Nanobody substitutions against an antibiotic biosynthesis monooxygenase

The target was an antibiotic biosynthesis monooxygenase, possibly a single domain of it. Its site comprised two strand segments, the short helix between them and adjoining loops.

Target sequence: MIARVWRGITHKDTADAYLTFLNNVALPGLAGKAGQRGGWVLRRYQGEHAEFVVLTLWESMDAIRAWVGGDPQQAVYTAEEAQYLLDQEGLVRHYETVGAVAPPAGQGT

Starting nanobody (VHH): EVQLVESGGGLVQPGGSLRLSCAASGRTSSLDSMAWFRQAPGQEREFVAGIKISGGSLLYADSVRGRFTNSRDNSKNTLYLQMNSLRAEDTAVYYCAAASRESTLLDIVRGEFDYWGQGTLVTVSS

Folding the sequences together gives this model.
């Protein structure tokens, strides 16, 4: 399984608006895609900034390539998204999953 | 001290393709971002496509996403704009821009650039 990881930074005051953009515009295209295995949007506040990490799981690089329709490592942004991002990765990182631990019973809520 | 020279403009039919080039010369090692803008007669200049040289982030206006591809060859100091599926509303003078200071994506969209080319005319007409 492949983990696809993207990271970006917003101002703390626009972080909720950016999360709304992610949930309503950027992420809806993932639902039901072949080989898609779920994911998370992670957020951490540090000073005046909010750090976002988008982590998604996929069966294979081929599934990611089919979804992206281009170079899967190339980060591509829209003008709408640009209004939120103070810093962002130009390349999206992909990791082979080489070990795992199941969550304990009663923690997954 | 960067000079930008656009080339590749011309007359093309709707649905056609064209590739623009922007050759950068001078102190190009300090460039942080490059972009294409366009201006049609009677319109304000608008953002088309951009690239952060550090990290390689690509940025597109919604009106050209999926039709235009921005790319840069580091060894040639040249920015390319591949324009496919051209429409009459793509008719404009296309300008290359570059900045030598760190740019946010918003700086790029807003045209916060130190250097500008003279432009190349693209006409899409049947």
């Amino acid at each position: 399984m492949i983990a696809r990881v993207w990271r970006g930074i917003t101002h703390k005051d626009t972080a909720d608006a950016y999360l709304t953009f992610l949930n309503n515009v950027a992420l809806p295209g993932l639902a039901g895609k072949a080989g898609q295995r779920g994911g998370w949007v992670l957020r951490r506040y540090q000073g005046e900034h909010a750090e976002f990490v988008v982590l998604t799981l996929w069966e294979s690089m081929d599934a990611i390539r089919a979804w992206v329709g281009g170079d899967p490592q190339q980060a591509v942004y829209t003008a709408e998204e640009a209004q939120y991002l103070l810093d962002q990765e130009g390349l999206v990182r992909h990791y082979e999953t080489v070990g795992a631990v199941a969550p304990p019973a009663g923690q997954g809520t | 001290e960067v000079q930008l020279v656009e080339s590749g403009g011309g007359l093309v039919q709707p649905g056609g393709s064209l590739r623009l080039s922007c050759a950068a010369s001078g102190r190009t090692s300090s460039l942080d971002s490059m972009a294409w803008f366009r201006q049609a007669p009677g319109q304000e200049r608008e953002f088309v496509a951009g690239i952060k040289i550090s990290g390689g982030s690509l940025l597109y206006a919604d009106s050209v996403r999926g039709r235009f591809t921005n790319s840069r060859d580091n060894s040639k100091n040249t920015l390319y704009l591949q324009m496919n599926s051209l429409r009459a509303e793509d008719t404009a003078v296309y300008y290359c821009a570059a900045a030598s200071r760190e740019s946010t994506l918003l700086d790029i969209v807003r045209g916060e650039f130190d250097y500008w080319g003279q432009g190349t005319l693209v006409t899409v007409s049947s």

All structures and outcomes here were computed, and none was confirmed by experiment. Numbering is sequential along each chain and follows no antibody scheme.

In the starting model, binder CDR2 ran alongside a target strand, with backbone hydrogen bonds from L58 to target A75 and Y77, and from framework Y60 to target Y77 and A79. Binder S57 and L59 also rested against target Y77, while L105 and V109 in CDR3 met the target helix. Each candidate was made from, and compared with, the best design so far, called the parent sequence.

1. Put simply, G56F+L58R was predicted to make the binder stick far less tightly. In CDR2, G56 had made a backbone hydrogen bond to target Q74, and L58 had lain against target Q74 and V76. The candidate could not be placed reliably. Added bulk at 56 or charge at 58 may have disturbed the strand pairing.

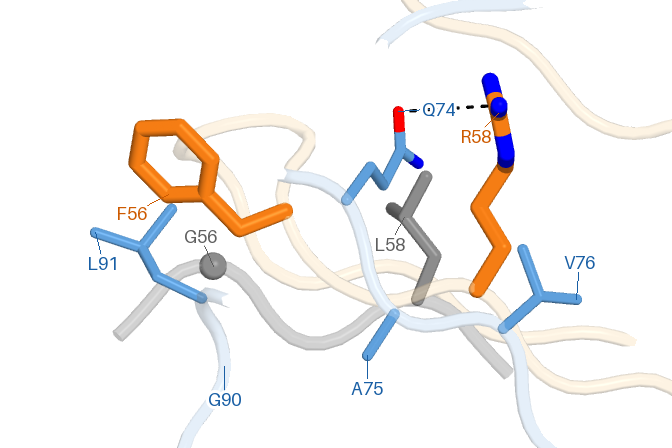
Binder G56F+L58R near target Q74, A75 and V76, with old side chains gray, new ones orange and target residues blue. Here and below, any dashes link polar atoms that lie close in one sampled model; the discussion ignores those that don't recur across predictions.

2. In terms of predicted binding, G55S+V109L was a large step backward from the parent sequence. G55 in CDR2 had only grazed target G90 and L91, while V109 in CDR3 had sat against target A79. No dependable binding arrangement emerged. The longer leucine might have crowded the helix, although the serine could also have been responsible.

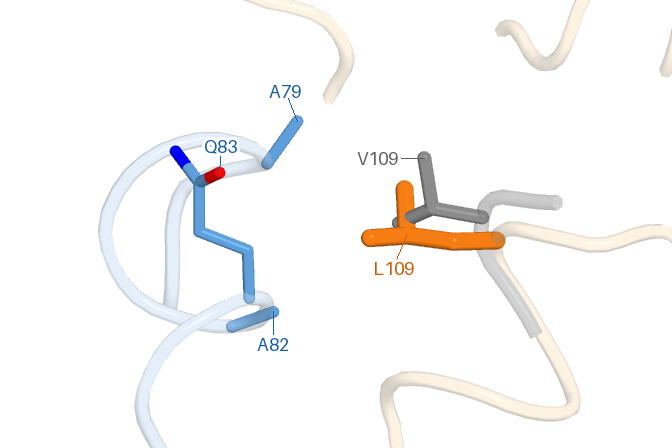
Binder V109L near target A79, A82 and Q83.

3. Assessed G55D+L106P; the modelled binder performed much like the parent sequence, which was retained. Binder D55 hydrogen-bonded to target Q88 and touched target G90, while P106 in CDR3 firmed up a marginal contact with target A82 and Q83. Binder L105 also reached target L85, but binder L59 lost target Y77, T78 and A82. The gains and losses may have cancelled.

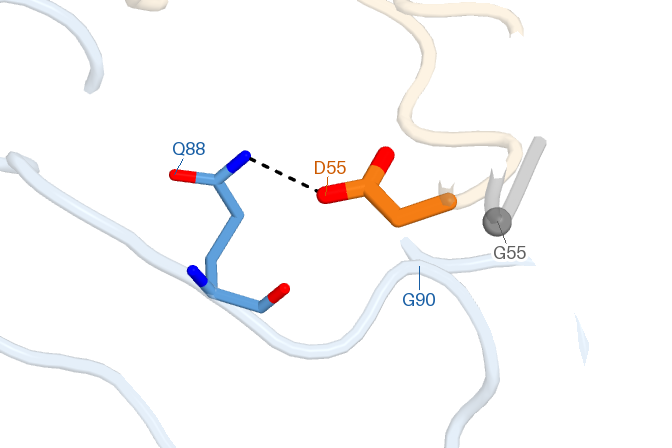
Binder G55D beside target Q88 and G90.

4. Predicted binding strength for L58M+E102R was higher than for the parent sequence, and this candidate replaced it. Binder M58 kept leucine's backbone bonds and its packing against target Q74 and V76, consistent with a flexible, nonpolar side chain suiting this strand. CDR3 position 102 had no steady target contact before or after. Binder L106 settled against target Q83, but neither substitution could be credited alone.

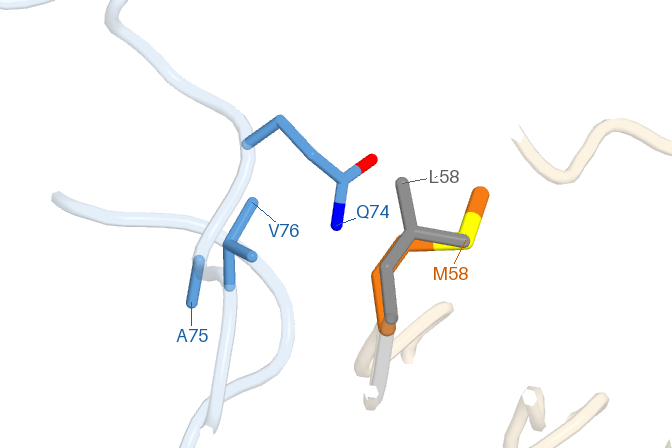
Binder L58M beside target Q74, A75 and V76.

5. With G55R+L106D, the binder was expected to rank below the parent sequence. Binder R55 formed a salt bridge with target D87, binder D106 kept leucine's contact with target Q83, and framework F47 reached target A79. These contacts did not explain the decline, though the cost of stripping water from charged groups can offset a salt bridge.

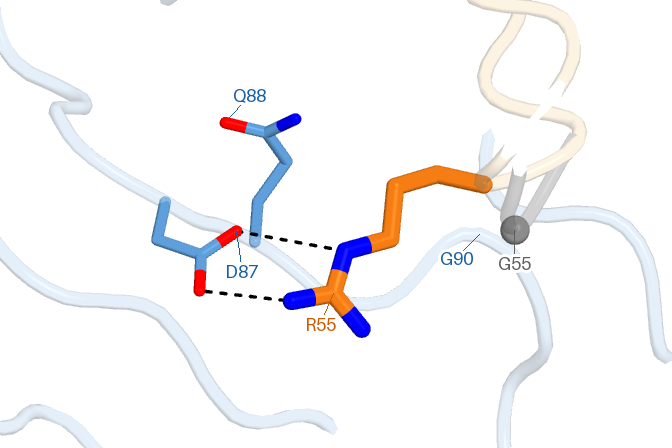
Binder G55R near target D87, Q88 and G90.

6. Our calculations indicated that L105I+L106I strongly disfavored complex formation. In CDR3, L105 had nestled among target Y77, A82 and Q88, with its neighbor L106 against target Q83. The candidate had no trustworthy pose. Isoleucine matches leucine in size but branches nearer the backbone, suggesting that shape mattered at one or both positions.

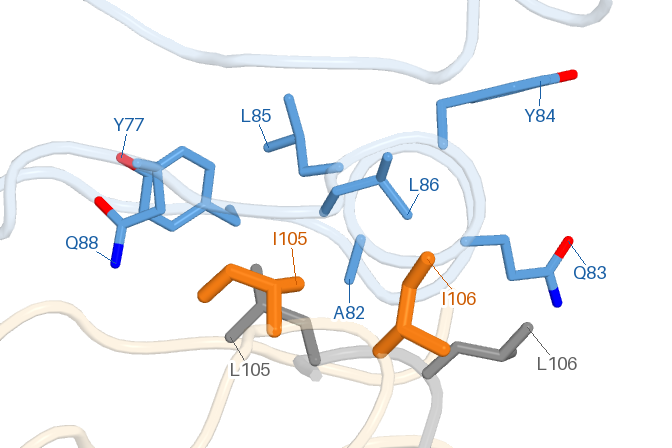
Binder L105I+L106I near target Y77, A82, Q83 and Q88.

7. Put simply, S57A+L106D made the binder stick more tightly in the prediction, and it became the parent sequence. Binder A57 still rested on target Y77, and binder D106 on target Q83. Binder M58 lost target V76 and framework Y60 lost its backbone bond to target A79, so the contacts offered no clear explanation. A methyl group may suit the aromatic ring, and aspartate the polar glutamine. L106D had also appeared in candidate 5, so its own contribution remained unresolved.

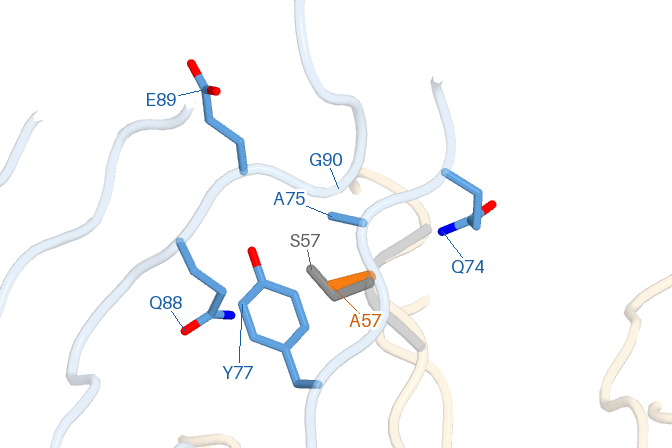
Binder S57A near target A75, Y77 and Q88.

8. In terms of computed binding, M58N+D106K was a step backward. Binder N58 preserved the backbone bonds to target A75 and Y77 but lost methionine's packing against target Q74. Binder K106 still touched target Q83 despite the charge reversal. The shorter, polar asparagine may have covered the strand less well, though the lysine could have contributed.

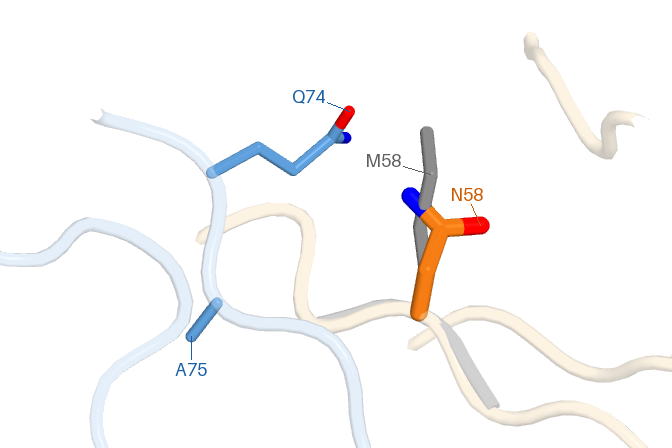
Binder M58N beside target Q74 and A75.

9. Assessed A57S+L105K; the binder was predicted to underperform the parent sequence by a wide margin. Both original residues had leaned on target Y77, and binder L105 also on target A82 and Q88. The candidate could not be positioned with confidence. Serine at 57 had been compatible with a defined pose earlier, so burying lysine's charge was a plausible, though unisolated, cause.

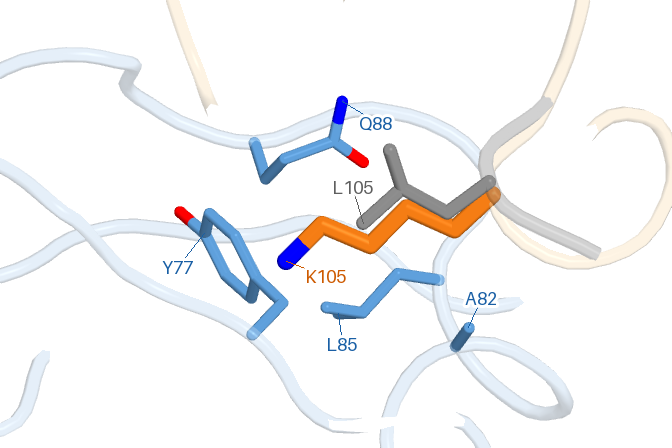
Binder L105K laid onto the earlier design's pose, near target Y77, A82, L85 and Q88.

10. Modelled binding strength for G56T+D106T was far lower than for the parent sequence. Binder T56 traded glycine's bond to target Q74 for a backbone bond to target A75 and packing on target G90 and L91. Binder T106 hydrogen-bonded to the backbone of target A82 and Q83, and framework F47 and Y60 engaged target A79. However, binder L59 lost its packing and binder D62 approached target E80. That like-charge pairing and the rearranged CDR2 contacts may have outweighed the new bonds.

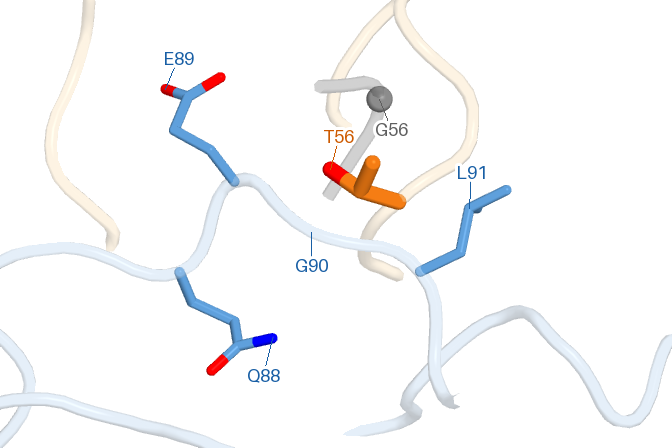
Binder G56T near target Q88, E89, G90 and L91.

11. With K52P+T104L, the binder was predicted to rank far below the parent sequence. K52 in CDR2 had only brushed target Q88, as T104 in CDR3 had target L85 and L86. No reliable complex emerged, which such faint contacts did not explain. Proline may have distorted the CDR2 backbone, or leucine may have needed too much room.

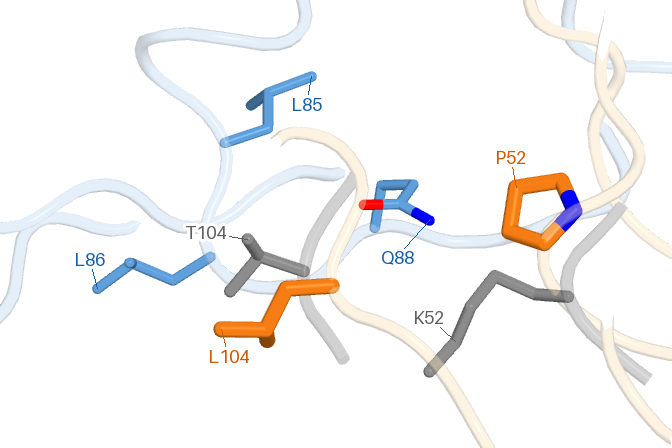
Binder K52P+T104L near target L85, L86 and Q88.

12. Our calculations indicated that G55L+L59W greatly disfavored complex formation. The pose shifted, and binder L55 now lay against target I9, D87 and Q88, with a backbone bond to D87. Binder K52 and A57 bonded to the backbone of target L86 and Q88, respectively. Binder W59 kept none of leucine's contacts, binder G56 and M58 lost target Q74, and binder A57 left target Y77. The added bulk apparently displaced CDR2 from a more favorable position.

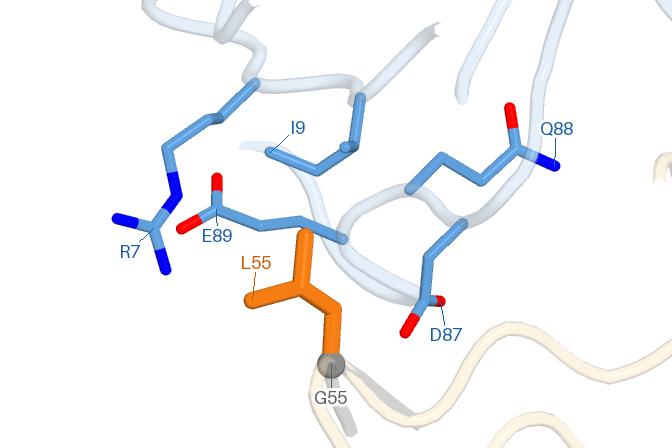
Binder G55L near target I9, D87 and Q88, with the old binder laid onto the new pose.

13. Put simply, S103T+F113L was predicted to make the binder stick more tightly, and both substitutions entered the parent sequence. Neither CDR3 position touched the target steadily before or after, so contacts did not account for the gain. An indirect effect on the loop's shape was possible.

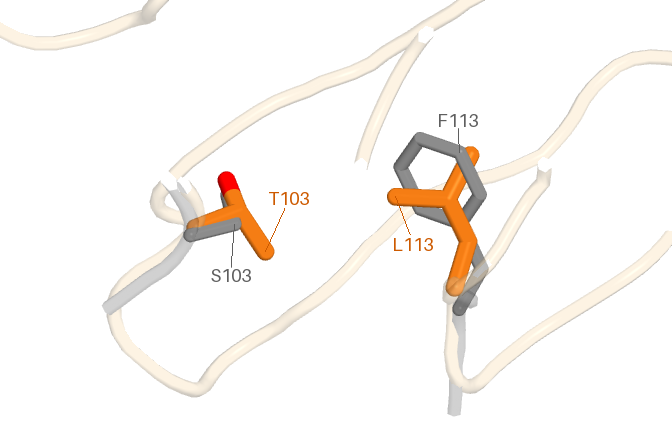
Binder S103T+F113L, with no target residue close enough to be drawn.

14. In terms of expected binding, T104S+D106Y was a step back from the parent sequence. Binder S104 still skimmed target L85 but no longer target L86. Binder Y106 covered target A82 as well as Q83. The wider contact brought no net benefit, perhaps because threonine's methyl group or aspartate's charge had been useful.

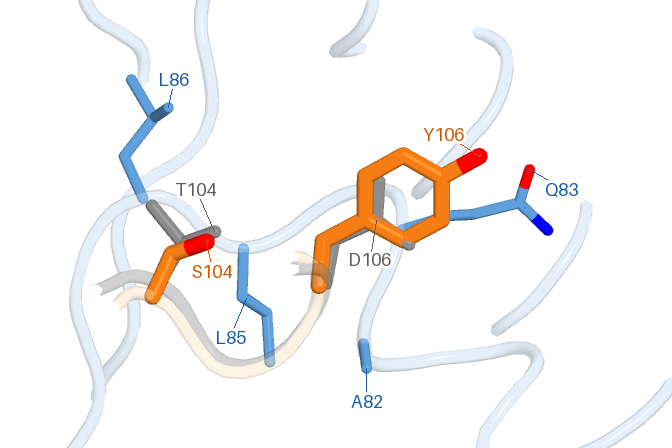
Binder T104S+D106Y near target A82, Q83, L85 and L86.

15. Assessed M58Y+D106V; the modelled binder fell far short of the parent sequence. Binder Y58 retained the packing on target Q74 and the strand pairing, and binder V106 stayed against target Q83. Framework Y60 regained its bond to target A79, but binder D62 drew close to target E80, as in candidate 10. Repulsion between these acids may have contributed.

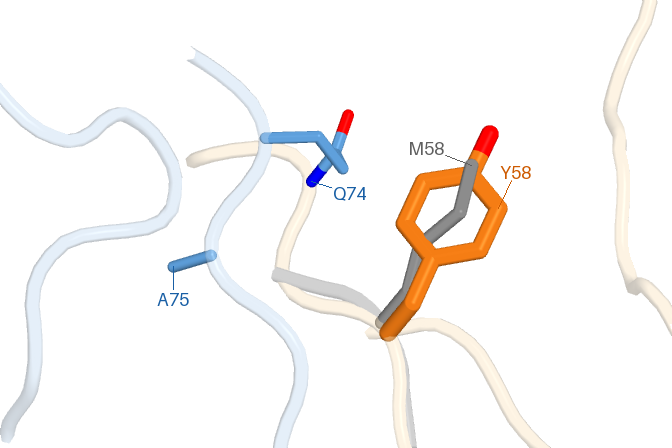
Binder M58Y beside target Q74 and A75.

16. Computed binding strength for A57Q+M58V was much lower than for the parent sequence. Binder Q57 extended beyond target Y77 to Q88, E89 and G90, hydrogen-bonding to the backbone of target Q88. Binder V58 touched target Q74 and V76 and kept the backbone bond to target Y77, but lost the one to target A75. The longer glutamine or the branched valine may have strained the strand pairing.

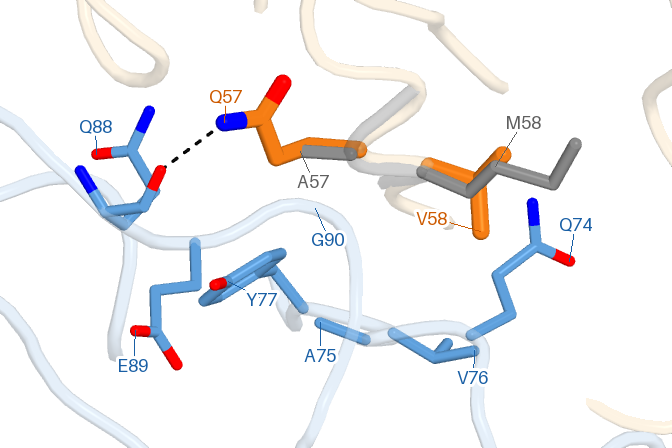
Binder A57Q+M58V near target Q74, A75, V76, Y77 and Q88.

The best design was candidate 13, carrying S57A+L58M+E102R+S103T+L106D+F113L. It was predicted to bind far better than the starting nanobody, and its interface was modelled with moderate confidence.

Final sequence: EVQLVESGGGLVQPGGSLRLSCAASGRTSSLDSMAWFRQAPGQEREFVAGIKISGGAMLYADSVRGRFTNSRDNSKNTLYLQMNSLRAEDTAVYYCAAASRRTTLDDIVRGELDYWGQGTLVTVSS

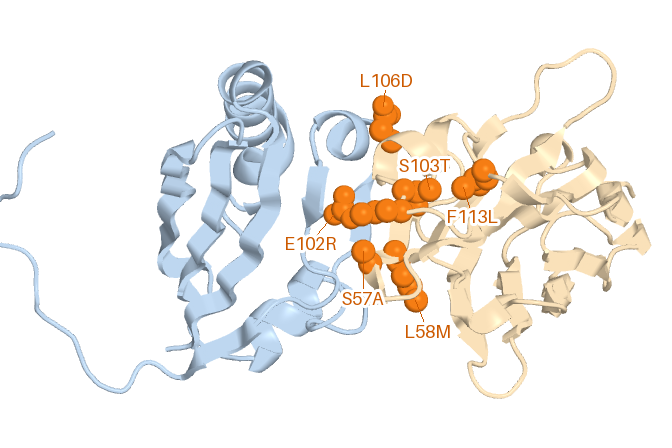
The final complex, with the target pale blue, the binder pale orange and side chains that differ from the start as orange spheres.

The predictions favored a binder that paired its backbone with target A75 and Y77 and surrounded that tyrosine from both CDR2 and CDR3. In and beside CDR2, this meant glycine at 56, a small residue at 57, flexible nonpolar methionine at 58, leucine at 59 and tyrosine at 60. In CDR3, it meant leucine at 105 against target Y77, A82 and Q88, and compact valine at 109 against target A79. Binder position 106 reached target Q83 with many side chains, aspartate being the one carried forward.

Because substitutions came in pairs, these preferences remained inferences. The predictions disfavored candidates with added bulk across binder positions 55 to 59, a replacement for binder L105, or binder D62 near target E80, and new contacts elsewhere did not make up for weakened strand pairing.